Designing a nanobody against a bacterial SAM-dependent methyltransferase

Our target is a bacterial SAM-dependent methyltransferase, or possibly one domain of it: MERRGHLLIQTLHPHVACGDAPYVDGWREGSWAGFDTAFSDPAPWYFRTLESWVKLLGDSGFRLDALLEPLHPVTGKPASLLLAAQLT

Our starting nanobody, numbered sequentially along its chain: QVQLQESGGGLVQAGGSLRLSCAASAASFRIYVMGWYRQAPGKERAAAAAAGSDGDTRAADSVKGRFTISRDNAKNTVYLQMNSLKPEDTAVYYCAASLYGSGGRLYWGQGTQVTVSS

Computed backbone of the complex, before any changes:
């Protein structure tokens, strides 16, 4: 099998990214003007729940090989999400 | 990991229409949020429209009703249909892709020039 079937995703854990908003897929606030500070995302971004991430990969023809939830060193709660998948 | 190539830019008269295309090279196009951004002379790059992985779309207020984003997951292509063009729409238009989460990386195309003459 070539490396071409492999996908590695690293993102902010959905629990962290969701904050206090309802835990459902959808567009989240961003800037459409593009005149932002260095750390502002100038575009809207699309939130996915953990369940939705897994379903998206499966519906896209991937087998999920690993799902890791690295913890925040201070709070002990999930901070990141790592998904390793292979195209089937 | 994602390579994007825009096409379809050019010179067009005010009131006219233009359709931009963006071909994507990715392991799975469907997992990306796709967007069109534009940068007018002397301005920062700004989002014009975006299409979610499930087909949900949004457009900036300045182009709402005039620009329509669409995507063809089978062809790994995203489109921007631009109608009722105005001189202020003159800009370099960039295709962008993101695996969306807070602080996620954007992958950019080279850009295509759109010039709207009065």
């Amino acid at each position: 099998m070539e490396r071409r079937g492999h996908l590695l995703i690293q993102t902010l854990h959905p629990h962290v990214a969701c904050g206090d908003a309802p835990y459902v897929d959808g567009w989240r606030e961003g800037s459409w003007a593009g005149f932002d500070t260095a750390f502002s995302d100038p575009a809207p971004w699309y939130f996915r729940t953990l369940e939705s991430w897994v379903k998206l990969l499966g519906d896209s023809g991937f087998r999920l090989d690993a799902l890791l939830e690295p913890l925040h060193p201070v709070t002990g709660k999930p901070a990141s999400l790592l998904l390793a998948a292979q195209l089937t | 990991q994602v390579q994007l190539q825009e096409s379809g830019g050019g010179l067009v008269q005010a009131g006219g229409s233009l359709r931009l295309s963006c071909a994507a090279s990715a392991a799975s196009f469907r997992i990306y949020v796709m967007g069109w951004y534009r940068q007018a002379p002397g301005k920062e790059r700004a989002a014009a429209a975006a299409a979610g992985s499930d087909g949900d779309t949004r457009a900036a207020d300045s182009v709402k009703g005039r620009f329509t984003i669409s995507r063809d997951n089978a062809k790994n292509t995203v489109y921007l249909q631009m109608n009722s063009l105005k001189p202020e729409d003159t800009a370099v238009y960039y295709c962008a892709a993101s695996l969306y989460g807070s602080g996620g990386r954007l992958y950019w195309g080279q850009g295509t020039q759109v010039t709207v003459s009065s």

Every structure and binding outcome here is computed, and none is measured.

We begin with S53D, and binding probably stays about the same. In the binder's CDR2, Ser53 only grazes the target's Arg48 and Leu56, whereas aspartate forms a salt bridge with that arginine. The binder's Asp54 already pairs with it, so a second acid may add little. The starting design remains our template, the best so far.

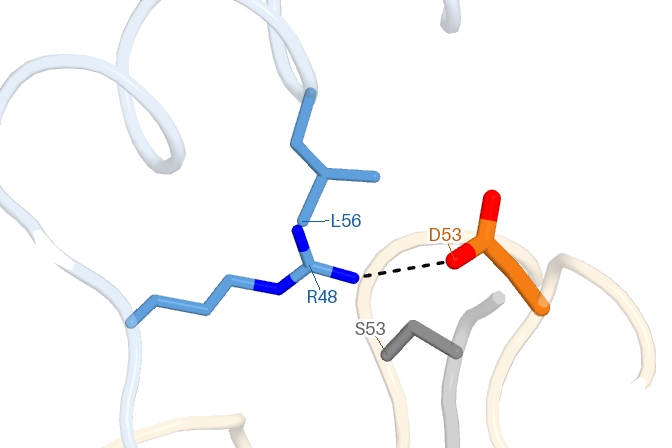
S53D beside target Arg48 and Leu56, with the old side chain gray, the new one orange and target residues blue. Throughout, dashed lines are the polar contacts of just the one model drawn; the description keeps to bonds found in a majority of the models.

Next comes R30G+G52L+D56E, and the predicted consequence is a loss. In the template, Arg30 skims a target helix, while Gly52 and Asp56 lie by target Trp27. Larger side chains could crowd that ring, but the variant has no reliable pose to check. We keep the template.

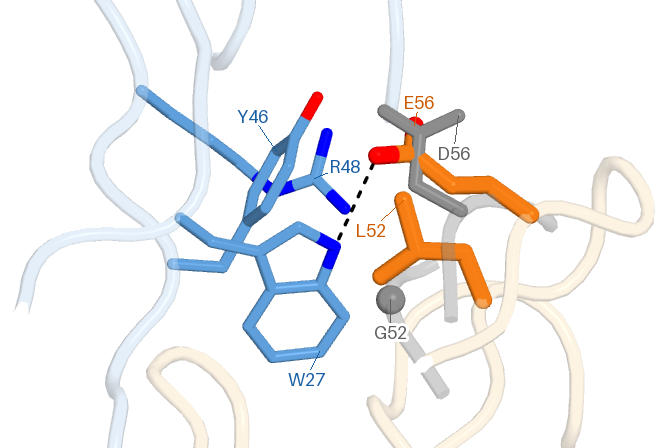
D56E and G52L near target Trp27, Tyr46 and Arg48.

With G52R+D54G+D56G+Y100V, we get a weaker predicted binder than the template. Its placement is uncertain, but we know what is removed: the acid that pairs with target Arg48, a side chain resting on target Trp27, and the CDR3 ring against target Trp45.

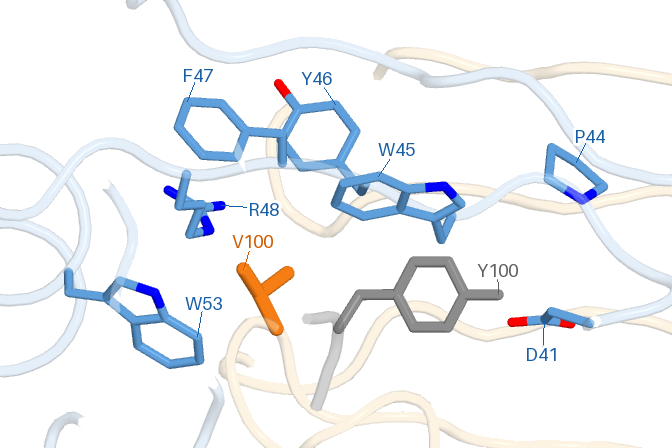
Y100V laid onto the template's pose, near target Trp45, Tyr46 and Trp53.

Swapping in just G52R+D54G+Y100V is also expected to weaken binding, again without a trustworthy pose. So keeping the binder's Asp56 is no rescue. Perhaps trading an acid for an arginine is unwelcome near target Arg48, though these mutations cannot be judged separately.

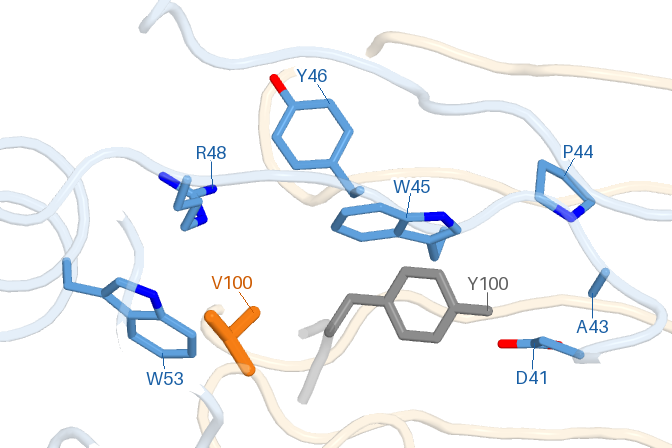
Y100V laid onto the template's pose, with target Pro44, Trp45 and Arg48.

For I31Y+V33Y+S53W+Y100G, binding probably deteriorates. The template's Ile31 sits against target Leu7 and Leu56, and its Val33 against target Trp27 and Tyr46. Large rings may not fit where these compact side chains do, and glycine strips position 100 bare. No dependable pose emerges to test either idea.

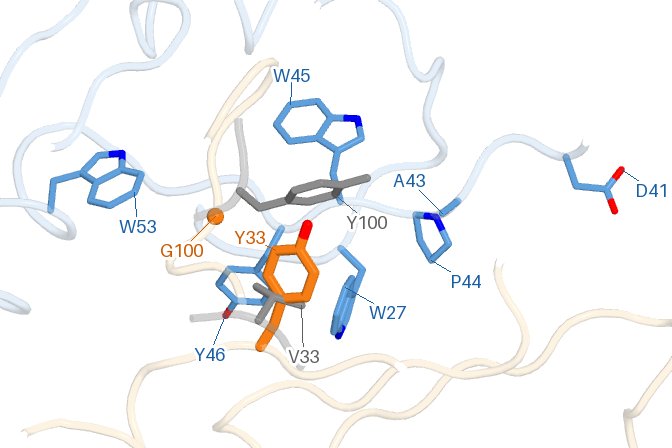
Y100G and V33Y among target Trp27, Trp45 and Tyr46.

The round with A51L+G52H+S53T+Y100L brings a large predicted loss, and the complex cannot be placed with confidence. The binder's Ala51 and Gly52 just brush target Trp27. Every variant that enlarges Gly52 has lost ground, which suggests little room there, although it never changes alone.

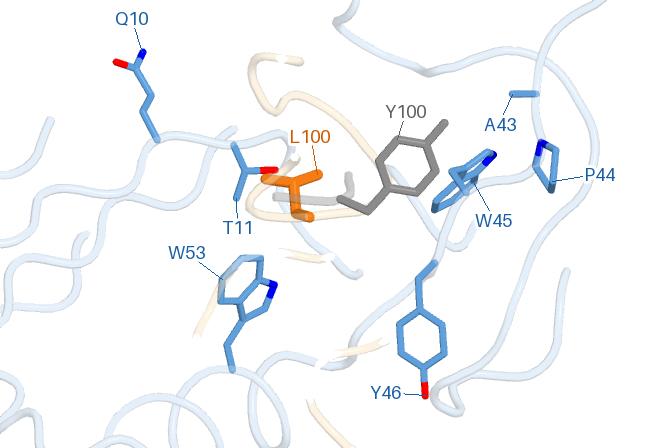
Y100L near target Thr11, Trp45 and Trp53.

Now take S28N+R30K+D54E, a weaker binder than the template in the prediction. These are mild substitutions, at a serine against target Phe62, an arginine near target Asp59 and the acid facing target Arg48. Exact side-chain reach may matter, but without a credible pose the cause stays open.

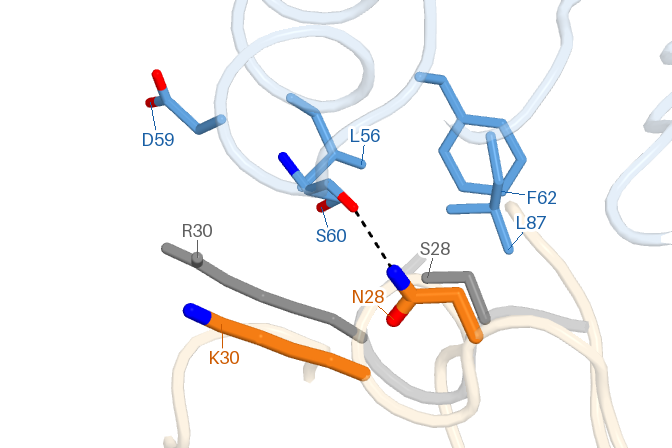
S28N and R30K near target Asp59, Ser60 and Phe62.

Introducing A50G+R58H+S102F is expected to strengthen binding. The binder's Phe102 lies against target Trp32, where serine only grazed other residues. His58 keeps arginine's contacts with target Trp27 and Pro44, while Gly50 eases away from Trp27. The pose shifts, giving up some packing but letting the binder's Asp56 hydrogen-bond to target Trp27 and Tyr46. Extra room and a new aromatic contact plausibly work together. This becomes the template.

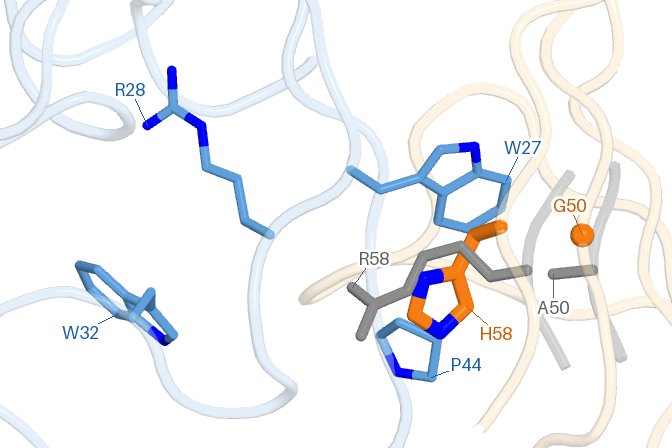
R58H and A50G beside target Trp27, Trp32 and Pro44.

For G50W+T57M+G101L, binding probably deteriorates sharply. The template's Gly50 and Thr57 lightly touch target Trp27, and its Gly101 target Trp45. A light contact need not mean an empty pocket, and the added bulk may obstruct docking. The pose is too uncertain to say where.

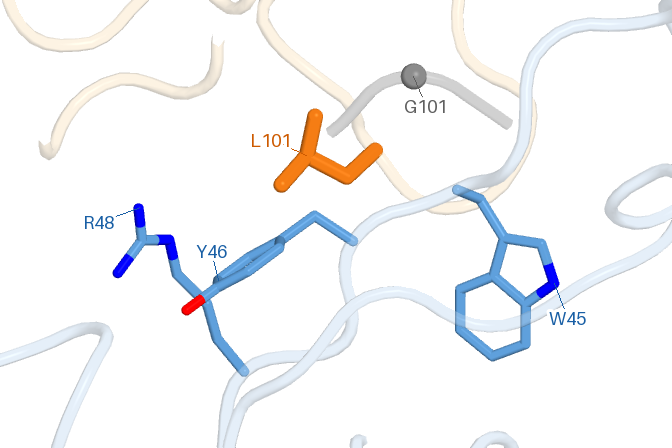
G101L near target Trp45, Tyr46 and Arg48.

We turn to A51F+D56N+L99Y+G101I, and the computed result is a large loss. The binder's Tyr99 reaches target Leu7 and Ile101 settles on target Trp45, but Phe51 still hardly meets the target. Asn56 keeps its backbone bond to target Trp27 and loses both the hydrogen bond and the packing with Tyr46. New contacts, we see, guarantee nothing.

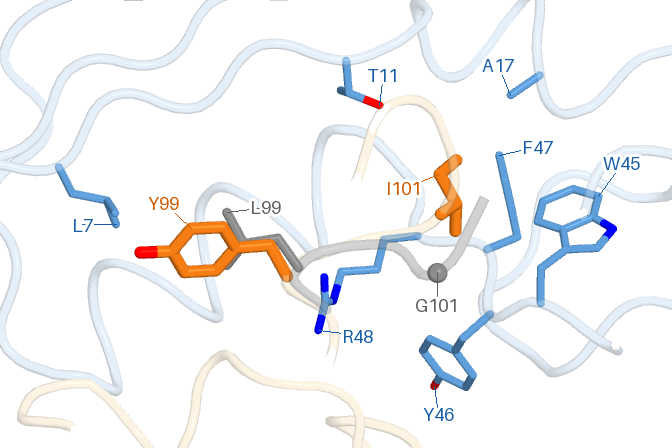
L99Y and G101I with target Leu7, Trp45 and Arg48.

The A51S+S53L+D56N variant is modelled as weaker than the template. This time the binder's Asn56 preserves aspartate's contacts, and Ser51 stays marginal. Leu53 still lies on target Leu56 but cannot make serine's hydrogen bond to target Arg48. Losing that bond, along with a negative charge, may be the cost.

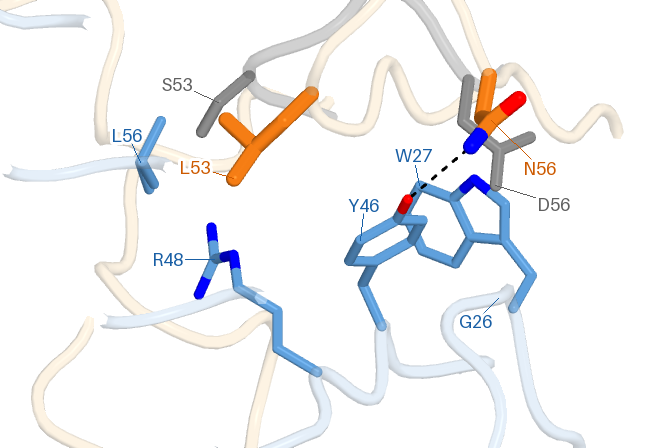
D56N and S53L near target Trp27, Tyr46, Arg48 and Leu56.

Putting in A26T+A27Y+L99F+Y100M should, by prediction, leave a stronger binder. In CDR1, two alanines without steady contacts give way to Thr26, which hydrogen-bonds to target Glu2, and Tyr27, which lies along the target's N-terminal stretch and Leu87, bonding to the backbone of that stretch.

In CDR3, Phe99 presses on target Leu7 and Ile9, a hydrophobic patch that leucine scarcely reached. Met100 gives up tyrosine's contacts with target Gln10 and Trp53, but nestles against Thr11 and Trp45 and pairs backbones with Tyr46. Its flexible, unbranched chain may fit where valine and leucine would not. The four share the credit, and all enter the template.

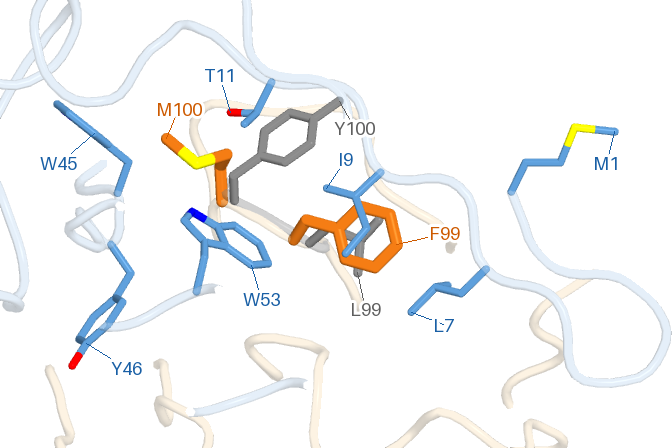
Y100M and L99F against target Leu7, Ile9, Thr11 and Trp45.

With G104Q alone, binding probably improves. The binder's glycine had no steady contact, and glutamine only grazes target Gln10, which hardly explains the gain. The binder's Phe102 acquires a backbone hydrogen bond with target Pro44, so replacing a flexible glycine may settle CDR3. We carry it forward, even though the binder's Asp54 now sits near the like-charged target Asp25.

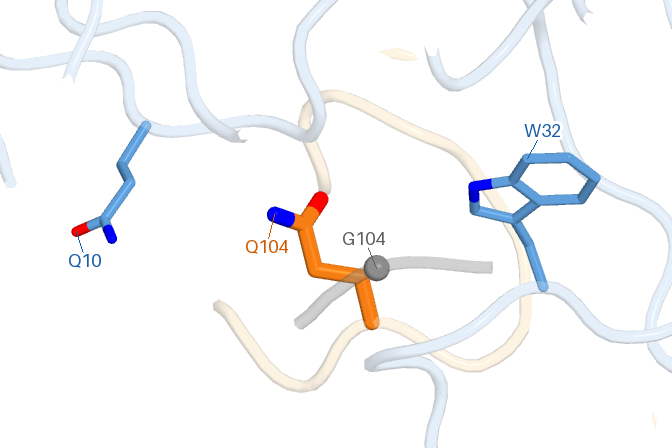
G104Q near target Gln10 and Trp32.

Then comes T57S+G101F+F102Y, a predicted loss. Ser57 remains peripheral. The binder's Phe101 takes up target Trp27, while Tyr102 moves to target Ser31, Pro42 and Trp45, abandoning phenylalanine's contacts with Trp27 and Pro44, including the backbone bond. One new ring may be displacing a better-placed one. The template stands.

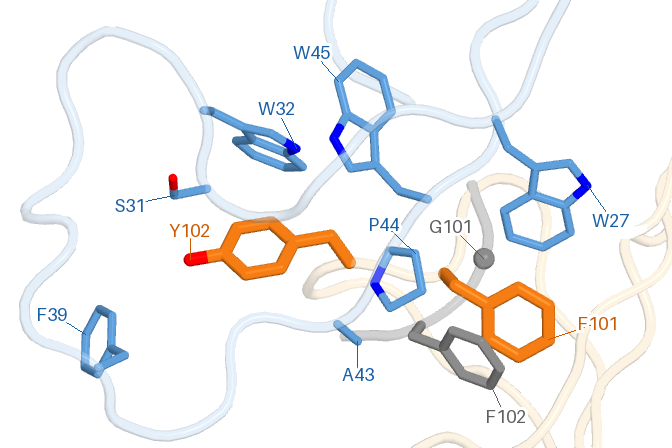
F102Y and G101F around target Trp27, Pro44 and Trp45.

The single mutation Y32M gives a weaker modelled binder. The binder's Tyr32 only skims target Glu2 and Leu7, and methionine makes no lasting contact. Yet the binder's Ser28, Phe99 and Phe102 lose their packing on target Phe62, Trp53 and Trp27, respectively. The tyrosine probably braces the loops that do the binding, so we keep it.

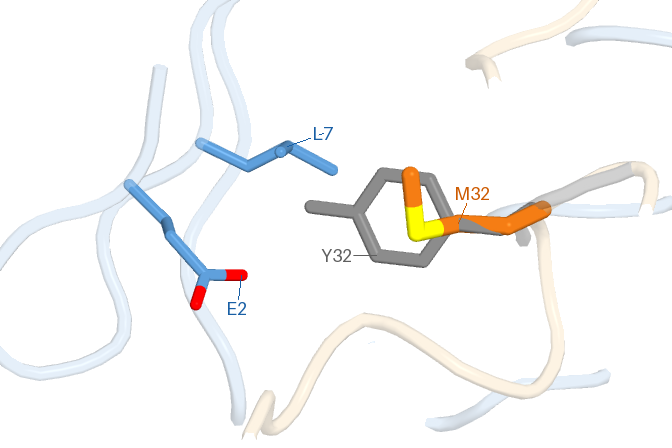
Y32M near target Glu2 and Leu7.

Swapping in S28Q+G50L+F99Q is expected to leave a much weaker binder. The binder's Gln28 bonds to the backbone of target His6 but loses Glu2 and Phe62. Polar Gln99 only brushes the hydrophobic patch that phenylalanine covered. Leu50 pushes against target Trp27 and Pro44, the pose shifts, and the binder's Asp56 loses its backbone bond to Trp27. Both lost packing and crowding are plausible causes.

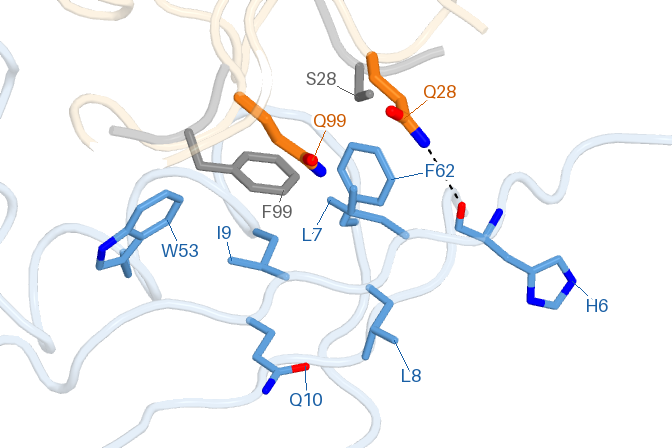
F99Q and S28Q with target His6, Leu7, Ile9, Trp53 and Phe62.

Our best design therefore carries A26T+A27Y+A50G+R58H+L99F+Y100M+S102F+G104Q. It is predicted to bind far better than the start, with moderate confidence in the modelled interface.

Its sequence is: QVQLQESGGGLVQAGGSLRLSCAASTYSFRIYVMGWYRQAPGKERAAAAGAGSDGDTHAADSVKGRFTISRDNAKNTVYLQMNSLKPEDTAVYYCAASFMGFGQRLYWGQGTQVTVSS

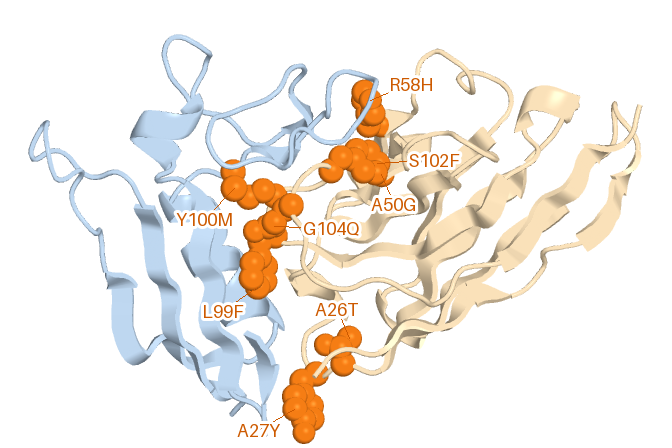
The whole final complex, with the target pale blue, the binder pale orange and side chains that differ from the start as orange spheres.

So what does this target want? Remembering that most mutations came in groups, the predictions favor hydrophobic cover from CDR3: phenylalanine at 99 on target Leu7, Ile9 and Trp53, methionine at 100 on Thr11 and Trp45, and phenylalanine at 102 on Trp27 and Pro44. In CDR1 they favor small hydrogen-bonding residues at 26 and 28 for target Glu2, tyrosine at 27 along the N-terminal stretch, and isoleucine at 31 against the target's leucines. Around target Trp27 and Tyr46, they favor the binder's Val33, Asp56 and His58, with a small polar residue at 53 facing target Arg48.

The two single mutations that change predicted binding favor Tyr32 and Gln104, which seem to support the binder's loops while making little contact themselves. The predictions argue against bulk at binder positions 50, 51, 52 and 101, against a polar side chain at 99, and against replacing Asp56.